The target is a predicted nuclease of the RNase H fold, HicB family, from Opitutus sp. GAS368, possibly just one domain of the protein. Its binding site combines a strand edge with a neighbouring helix bearing both nonpolar and acidic side chains.

Target sequence: MRQVVIYPGEDDQWVAVCTSLPGCISQGRTKDEAVTNTREAVVAFIEALVEDKLPVPPEKSETHVVVV

The binder is a 125-residue nanobody, with this starting sequence: QVQLQESGGGTVQPGGSLKLSCSAAPERISSFNLVGWFRQAPGQEREFVAGIIRVASRTYYADSVKGRFTISRDNAMNAVYLQMNSVKAEDTAVYYCAATLYFYREFKPEYFSYWGQGTQVTVSS

Folding the sequences together gives this model.
């Protein structure tokens, strides 16, 4: 299973990033919509990689939140 | 402040060919997860024509243009192209380039944050 980070974006949108898939970034007007859109995006993103015979990054990456 | 710029529009005879291009500044066109071409004829809604995604360079086409139009990306030239072949009268429209930083499965106009000013394509004898 892949981890997704959700945070508020611009224009009253929520941004969702799948950290193990570079470039798999989605948004929605609510947190639930952003999650739903990201779930769909992850599937389509992986399908695109597979169809073009590109490597699919593994699910094993960890996500850490730190204060800097 | 991303700005998209279309070029290549004009008048073409039925059955002819035309190539449109779209570039972006200050971001490069390759920075966007989805880039698409849309068109709008007078009195009609803006409709999807063709699209390309960054991750795999996969291309998508509306049924009405499949087999006649080709979308492509040239990162060295900072451009996305729409090659229009075998054009028909119904292809007459203003063509818009659109782009988004976000990844979506579909090329719906409401998903696109950045739009060009449009370039007119007229198919006439």
């Amino acid at each position: 299973m892949r981890q997704v980070v959700i945070y508020p974006g611009e224009d009253d949108q929520w941004v969702a990033v799948c950290t193990s898939l570079p470039g798999c970034i989605s948004q929605g007007r609510t947190k639930d919509e952003a999650v739903t859109n990201t779930r769909e995006a992850v599937v389509a993103f992986i399908e695109a990689l597979v169809e073009d015979k590109l490597p699919v990054p593994p699910e094993k990456s960890e996500t850490h939140v730190v204060v800097v | 402040q991303v700005q998209l710029q279309e070029s290549g529009g004009g008048t073409v005879q039925p059955g002819g060919s035309l190539k449109l291009s779209c570039s972006a500044a200050p971001e490069r066109i390759s920075s966007f997860n989805l880039v698409g071409w849309f068109r709008q004829a007078p009195g009609q809604e803006r409709e999807f024509v063709a699209g390309i995604i960054r991750v795999a360079s996969r291309t998508y086409y509306a049924d009405s243009v499949k087999g006649r139009f080709t979308i492509s990306r040239d990162n060295a030239m900072n451009a996305v192209y729409l090659q229009m072949n075998s054009v028909k009268a119904e292809d007459t429209a203003v063509y818009y380039c659109a782009a988004t930083l976000y990844f979506y499965r579909e090329f719906k106009p409401e998903y696109f944050s950045y739009w060009g000013q449009g370039t007119q394509v007229t198919v006439s004898s």

Numbering is sequential along each chain rather than following an antibody scheme. All structures and binding effects here are computed, and would need confirming by experiment.

Of the binder's three recognition loops, CDR3 initially lies against target strand residues Ile25 to Gln27 and reaches the helix. CDR2 sits farther along that helix, and CDR1 contributes a hydrogen bond. Every replacement below is in the binder, and each candidate is built from the best design so far.

## Candidate 1: Tyr60Trp

Here's the takeaway for Tyr60Trp: predicted binding improves. Neither side chain at this CDR2 position makes a steady target contact. Elsewhere, binder Ser57 gains a hydrogen bond to target Asp52, Arg58 a salt bridge to target Glu47, and Tyr102 a hydrogen bond to target Gln27. The larger ring may therefore act indirectly, by positioning the loops. Trp60 is carried forward.

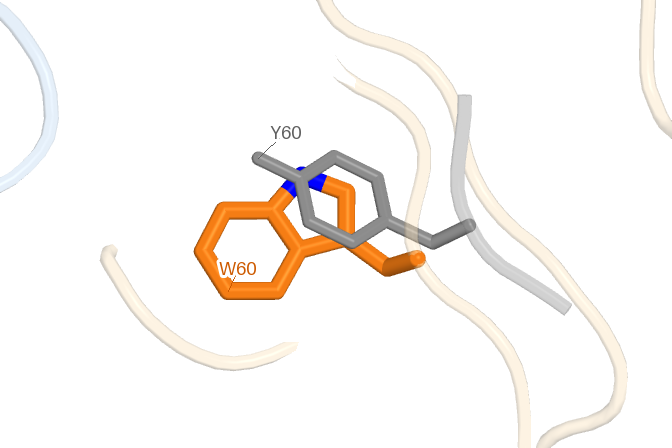
Tyr60Trp, with no target residue near enough to draw; close-ups show old side chains in gray, new ones in orange and target residues in blue. The close-ups each come from a single predicted structure, whose polar contacts are dashed; the text counts only contacts that most of the models share.

## Candidate 2: Tyr102Phe

Predicted affinity for the target after Tyr102Phe is improved. In CDR3, the tyrosine rests on target Ile25, Ser26 and Gln27, hydrogen-bonding to the last. Phenylalanine gives up that bond, keeps the packing and adds target Val15. This partly nonpolar patch seems to favor a plain ring, which has no hydroxyl to strip of water. Phe102 is kept.

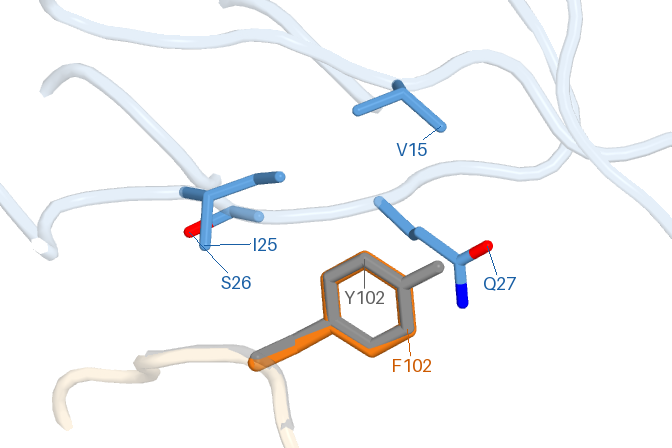
Tyr102Phe with target Val15, Ile25, Ser26 and Gln27.

## Candidate 3: Tyr104Phe

The Tyr104Phe variant is predicted to perform better than the best design so far. This CDR3 tyrosine only grazes target Ser26, Gln27 and Asn37, whereas phenylalanine settles against Gln27 and Asn37. Polar side chains also offer surfaces for packing, and removing the hydroxyl may let the ring fit them more closely. Phe104 is kept.

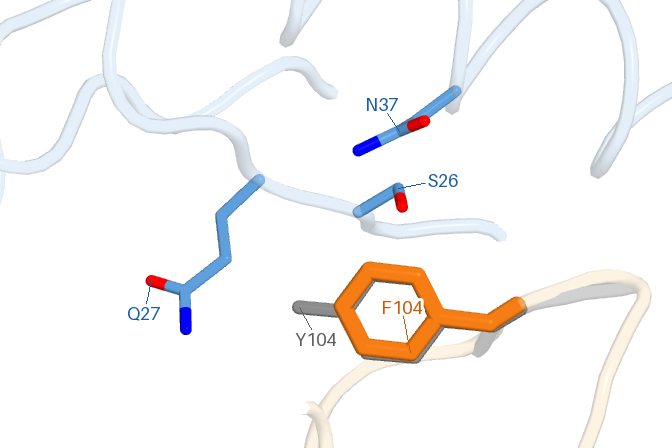
Tyr104Phe with target Ser26, Gln27 and Asn37.

## Candidate 4: Arg58Lys

Arg58Lys is predicted to leave binding about the same. From CDR2, arginine forms salt bridges with target Glu47 and Glu51 and lies against Ala48 and Glu51. Lysine retains only the Glu51 bridge, and binder Val55 loses touch with target Leu49. Preserving a positive charge beside the acidic helix may matter more than the exact contacts. Arg58 stays.

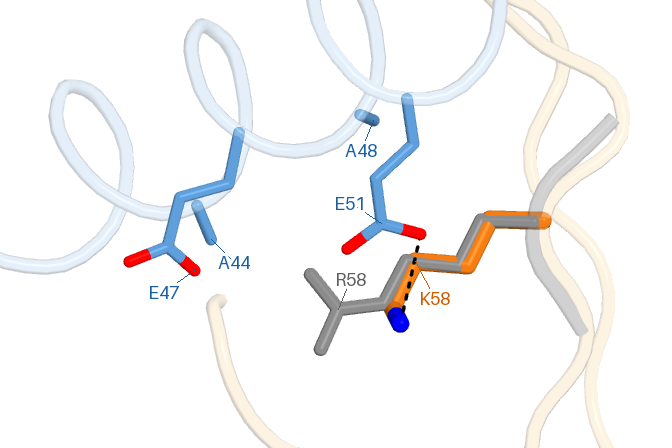
Arg58Lys with target Ala44, Glu47, Ala48 and Glu51.

## Candidate 5: Phe103Trp

Here's the takeaway for Phe103Trp: predicted binding deteriorates sharply. Both CDR3 residues use their backbone to hydrogen-bond with target Ile25 and Ser26. Phenylalanine also packs against target Ala41, Ala44 and Phe45, but tryptophan misses Phe45. Binder Arg58 loses target Glu51, and Arg105 loses target Ala44. The double ring is probably too bulky here and disturbs the fit along the helix. Phe103 stays.

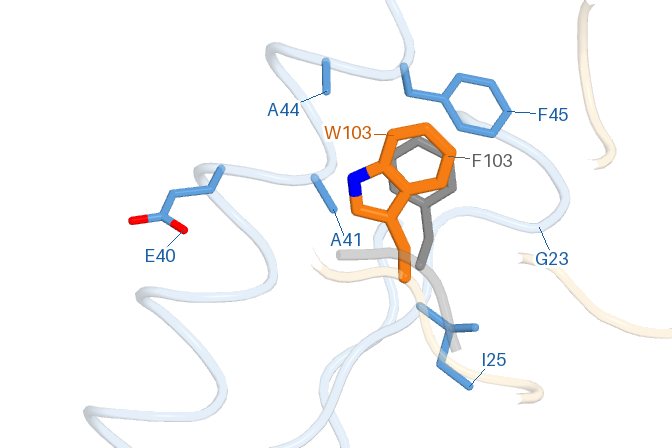
Phe103Trp with target Ile25, Ala41, Ala44 and Phe45.

## Candidate 6: Phe102Tyr

Predicted affinity after Phe102Tyr is reduced. The restored tyrosine covers the same target residues as phenylalanine, Val15 and Ile25 through Gln27, so the contacts alone do not explain the drop. Its hydroxyl makes no hydrogen bond to the target this time and may be an unrewarded cost. The result agrees with candidate 2, and Phe102 stays.

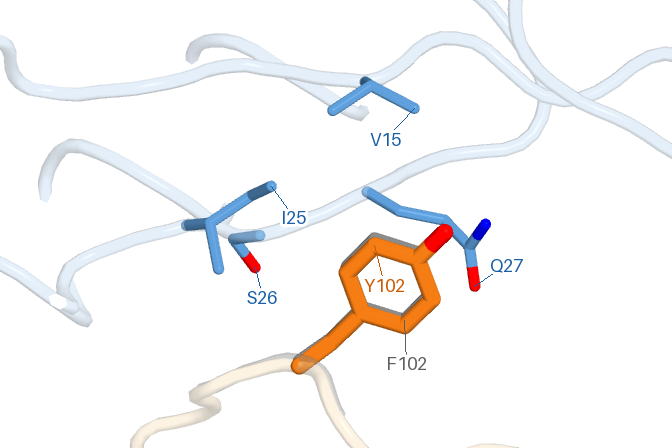
Phe102Tyr with target Val15, Ile25, Ser26 and Gln27.

## Candidate 7: Arg54Asn and Ser57His

The variant with Arg54Asn and Ser57His is predicted to perform far worse than the best design so far, and has no reliable bound arrangement. Before these CDR2 replacements, Arg54 only brushes target Gly23, while Ser57 hydrogen-bonds to target Asp52 through both backbone and side chain. Histidine may fit that spot poorly, but the two effects cannot be separated. Neither replacement is kept.

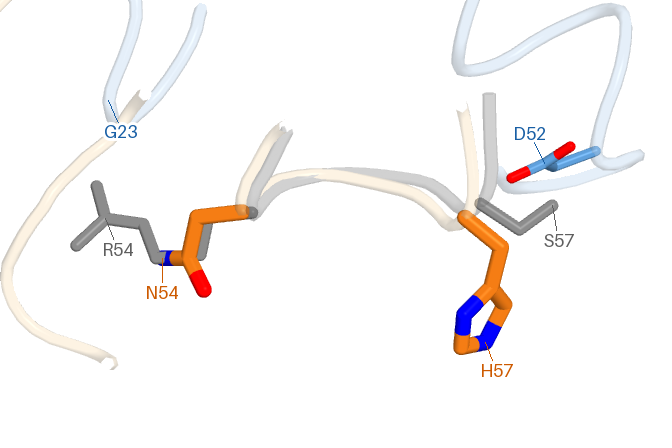
Arg54Asn and Ser57His with target Gly23 and Asp52.

## Candidate 8: Arg58Lys and Phe103Ile

Together, Arg58Lys and Phe103Ile are predicted to make a better binder. Lysine now bridges to both target Glu47 and Glu51, as arginine does, and packs on Glu47 and Ala48. Isoleucine preserves the backbone bonds to the strand and the contacts with target Ala41 and Phe45, giving up Ala44. Binder Arg105 shifts from target Ala44 to Val43.

Since Arg58Lys alone makes little difference, the gain probably comes from isoleucine or from the pairing. A compact, branched side chain may seat the loop better between strand and helix. Both replacements are carried forward.

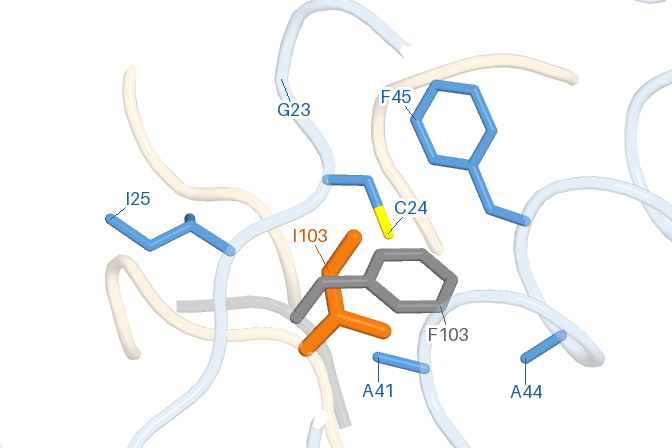
Phe103Ile with target Ile25, Ala41, Ala44 and Phe45.

## Candidate 9: Trp60Phe

Here's the takeaway for Trp60Phe: predicted binding deteriorates greatly, and the binder cannot be placed with confidence. Tryptophan makes only a glancing contact with target Ala44, too little to explain the loss. It is now favored over both smaller aromatic residues, which suggests that its bulk supports the binding loops. Trp60 stays.

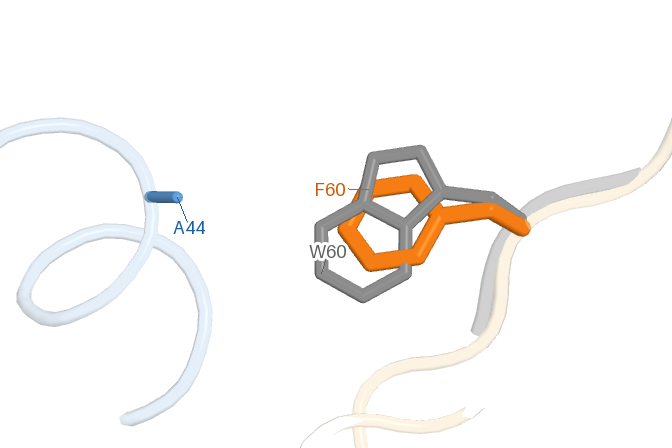
Trp60Phe, with the variant laid onto the earlier design's pose, beside target Ala44.

## Candidate 10: Ser57Lys

Predicted affinity after Ser57Lys is greatly reduced. The backbone hydrogen bond to target Asp52 survives, but the one from serine's hydroxyl disappears, and lysine forms no salt bridge in exchange. A nearby opposite charge is no guarantee of pairing: this position seems to need a short donor, as candidate 7 would also allow. Ser57 stays.

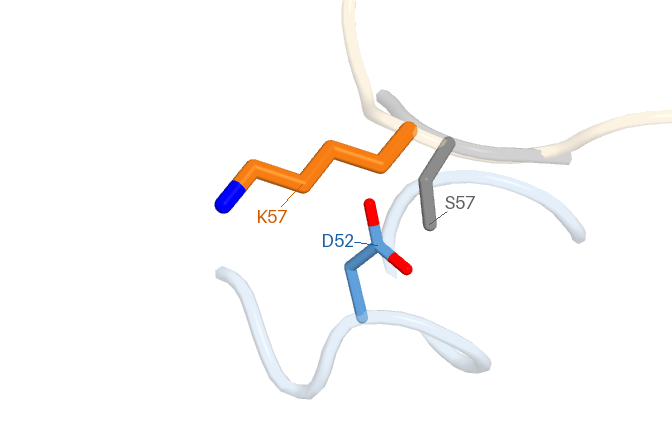
Ser57Lys with target Asp52.

## Candidate 11: Val55Ala and Ile103Pro

The variant with Val55Ala and Ile103Pro is predicted to perform far worse than the best design so far, with no dependable binding position. Binder Val55, in CDR2, and Ile103 both lean on target Phe45. Alanine shortens one side chain, while proline removes a backbone NH where the binder pairs with the target strand. Either could be responsible, and neither is kept.

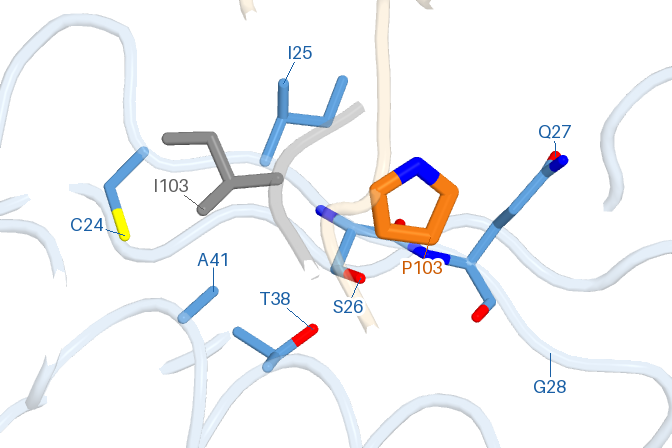
Ile103Pro, with the variant laid onto the earlier design's pose, near target Ile25, Ser26 and Ala41.

## Candidate 12: Phe104Asn

Phe104Asn is predicted to make a much poorer binder. The ring's packing on target Gln27 and Asn37 vanishes, and asparagine finds no lasting contact. Binder Lys58 also loses its packing on target Glu47, Arg105 moves from target Val43 to Ala44, and Asn33 gains contact with target Gly23. Even beside polar residues, a broad ring apparently serves better than a small amide. Phe104 stays.

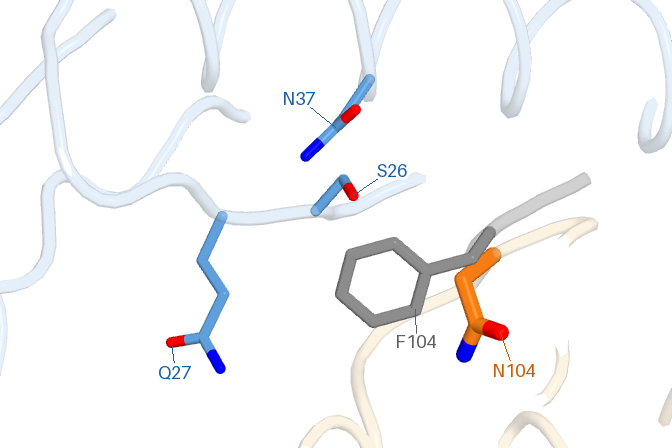
Phe104Asn with target Ser26, Gln27 and Asn37.

## Candidate 13: Phe102Ser and Arg105Tyr

Here's the takeaway for Phe102Ser with Arg105Tyr: predicted binding deteriorates severely, leaving no trustworthy model of the complex. Serine removes the ring that covers the target strand. Tyrosine replaces a CDR3 arginine that lies along target Glu40 and Val43 and forms a salt bridge with Glu47. Lost packing, lost charge or both could account for the result. Neither replacement is kept.

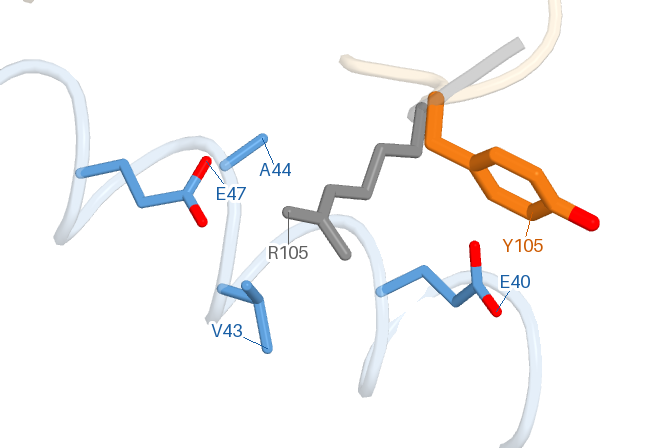
Arg105Tyr, with the variant laid onto the earlier design's pose, beside target Glu40, Val43, Ala44 and Glu47.

## Candidate 14: Ile103Leu and Arg105Val

Predicted affinity after Ile103Leu and Arg105Val is much reduced. Leucine reproduces isoleucine's contacts. Valine, however, reaches only target Glu40, losing Val43 and the Glu47 salt bridge, and binder Lys58 no longer packs on Glu47. This points toward the loss of the long, charged arginine, although leucine's different shape may contribute. Ile103 and Arg105 stay.

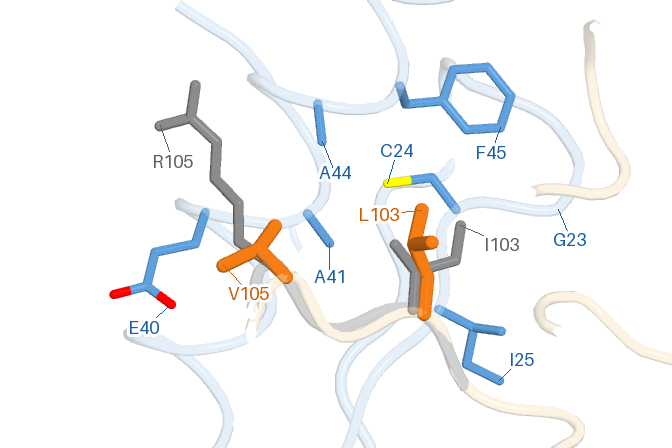
Ile103Leu and Arg105Val with target Ile25, Glu40, Ala41, Ala44 and Phe45.

## Candidate 15: Asn33Asp

The Asn33Asp variant is predicted to perform far worse than the best design so far, and its placement on the target is uncertain. In CDR1, asparagine hydrogen-bonds to the backbone of target Gly23. Aspartate has nearly the same shape, but cannot donate a hydrogen bond to a backbone carbonyl and brings negative charge toward an acidic site. Either difference could explain the loss. Asn33 stays.

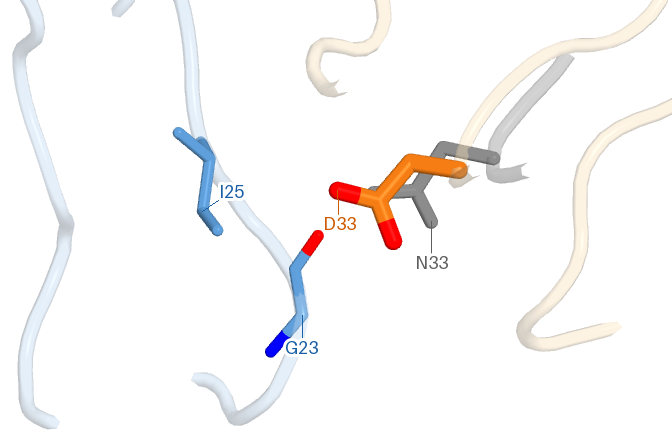
Asn33Asp with target Gly23 and Ile25.

## Candidate 16: Ile103Pro

Ile103Pro is predicted to make a far poorer binder, with no convincing bound position. Proline restricts the backbone and lacks its NH, probably disrupting the hydrogen bonding to target Ile25 and Ser26. This replacement alone could account for candidate 11, so the effect of Val55Ala remains unknown. Ile103 stays.

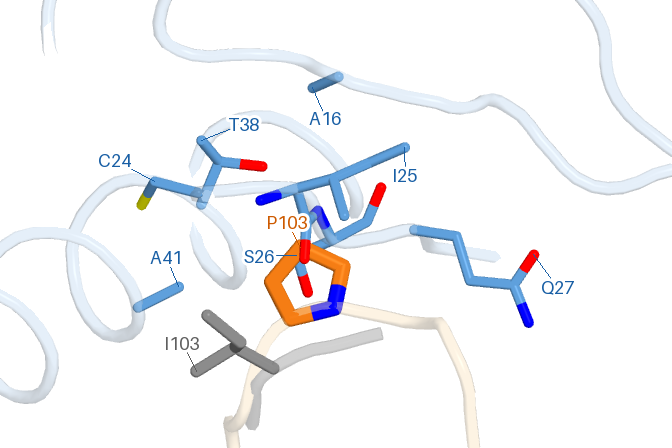
Ile103Pro, with the variant laid onto the earlier design's pose, near target Cys24, Ile25, Ser26 and Ala41.

## Candidate 17: Ile103Ala

Here's the takeaway for Ile103Ala: predicted binding deteriorates sharply, and no reliable complex emerges. Alanine retains the backbone NH, but its methyl group is probably too small to replace isoleucine against target Ala41 and Phe45. The position appears to need a well-fitting side chain as well as backbone bonding. Ile103 stays.

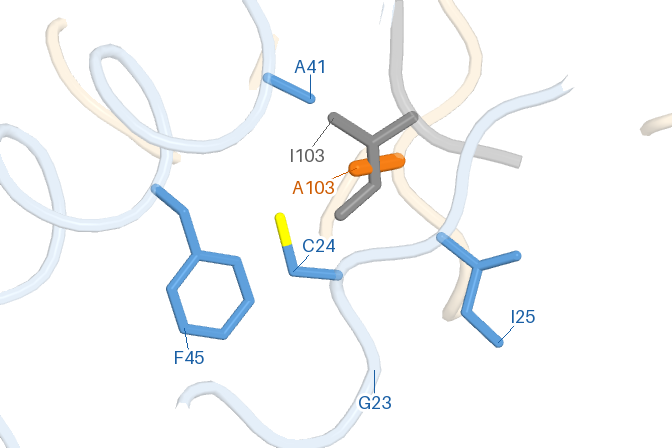
Ile103Ala with target Ile25, Ala41 and Phe45.

## What the target wants

The best design overall is candidate 8, carrying Arg58Lys, Tyr60Trp, Tyr102Phe, Phe103Ile and Tyr104Phe. It is predicted to bind far better than the starting nanobody, and its interface is modelled with confidence.

Final sequence: QVQLQESGGGTVQPGGSLKLSCSAAPERISSFNLVGWFRQAPGQEREFVAGIIRVASKTWYADSVKGRFTISRDNAMNAVYLQMNSVKAEDTAVYYCAATLFIFREFKPEYFSYWGQGTQVTVSS

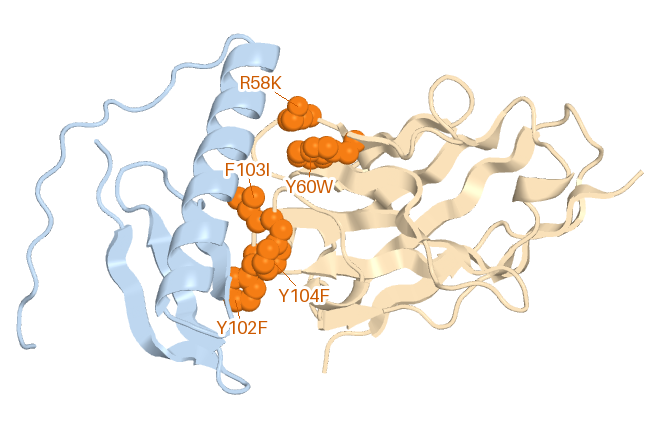
The final complex, with the target in pale blue, the binder in pale orange and side chains that differ from the start as orange spheres.

The predictions favor a nonpolar CDR3 core. Binder position 103 needs a backbone able to bond with target Ile25 and Ser26, and a medium-sized hydrophobic side chain against Ala41 and Phe45, with isoleucine in the best design. On either side, at 102 and 104, phenylalanine is preferred to tyrosine.

Around that core, they favor lysine or arginine at binder position 58 and probably arginine at 105, facing the helix's glutamates. Short hydrogen-bond donors suit the edges: Ser57 for target Asp52, and Asn33 for target Gly23. Binder Val55 and Ala56 add packing on the helix, while Trp60 seems to help indirectly.

The predictions argue against tryptophan, proline or alanine at 103, a small polar residue at 104, a smaller ring at 60, a long side chain at 57 and a negative charge at 33.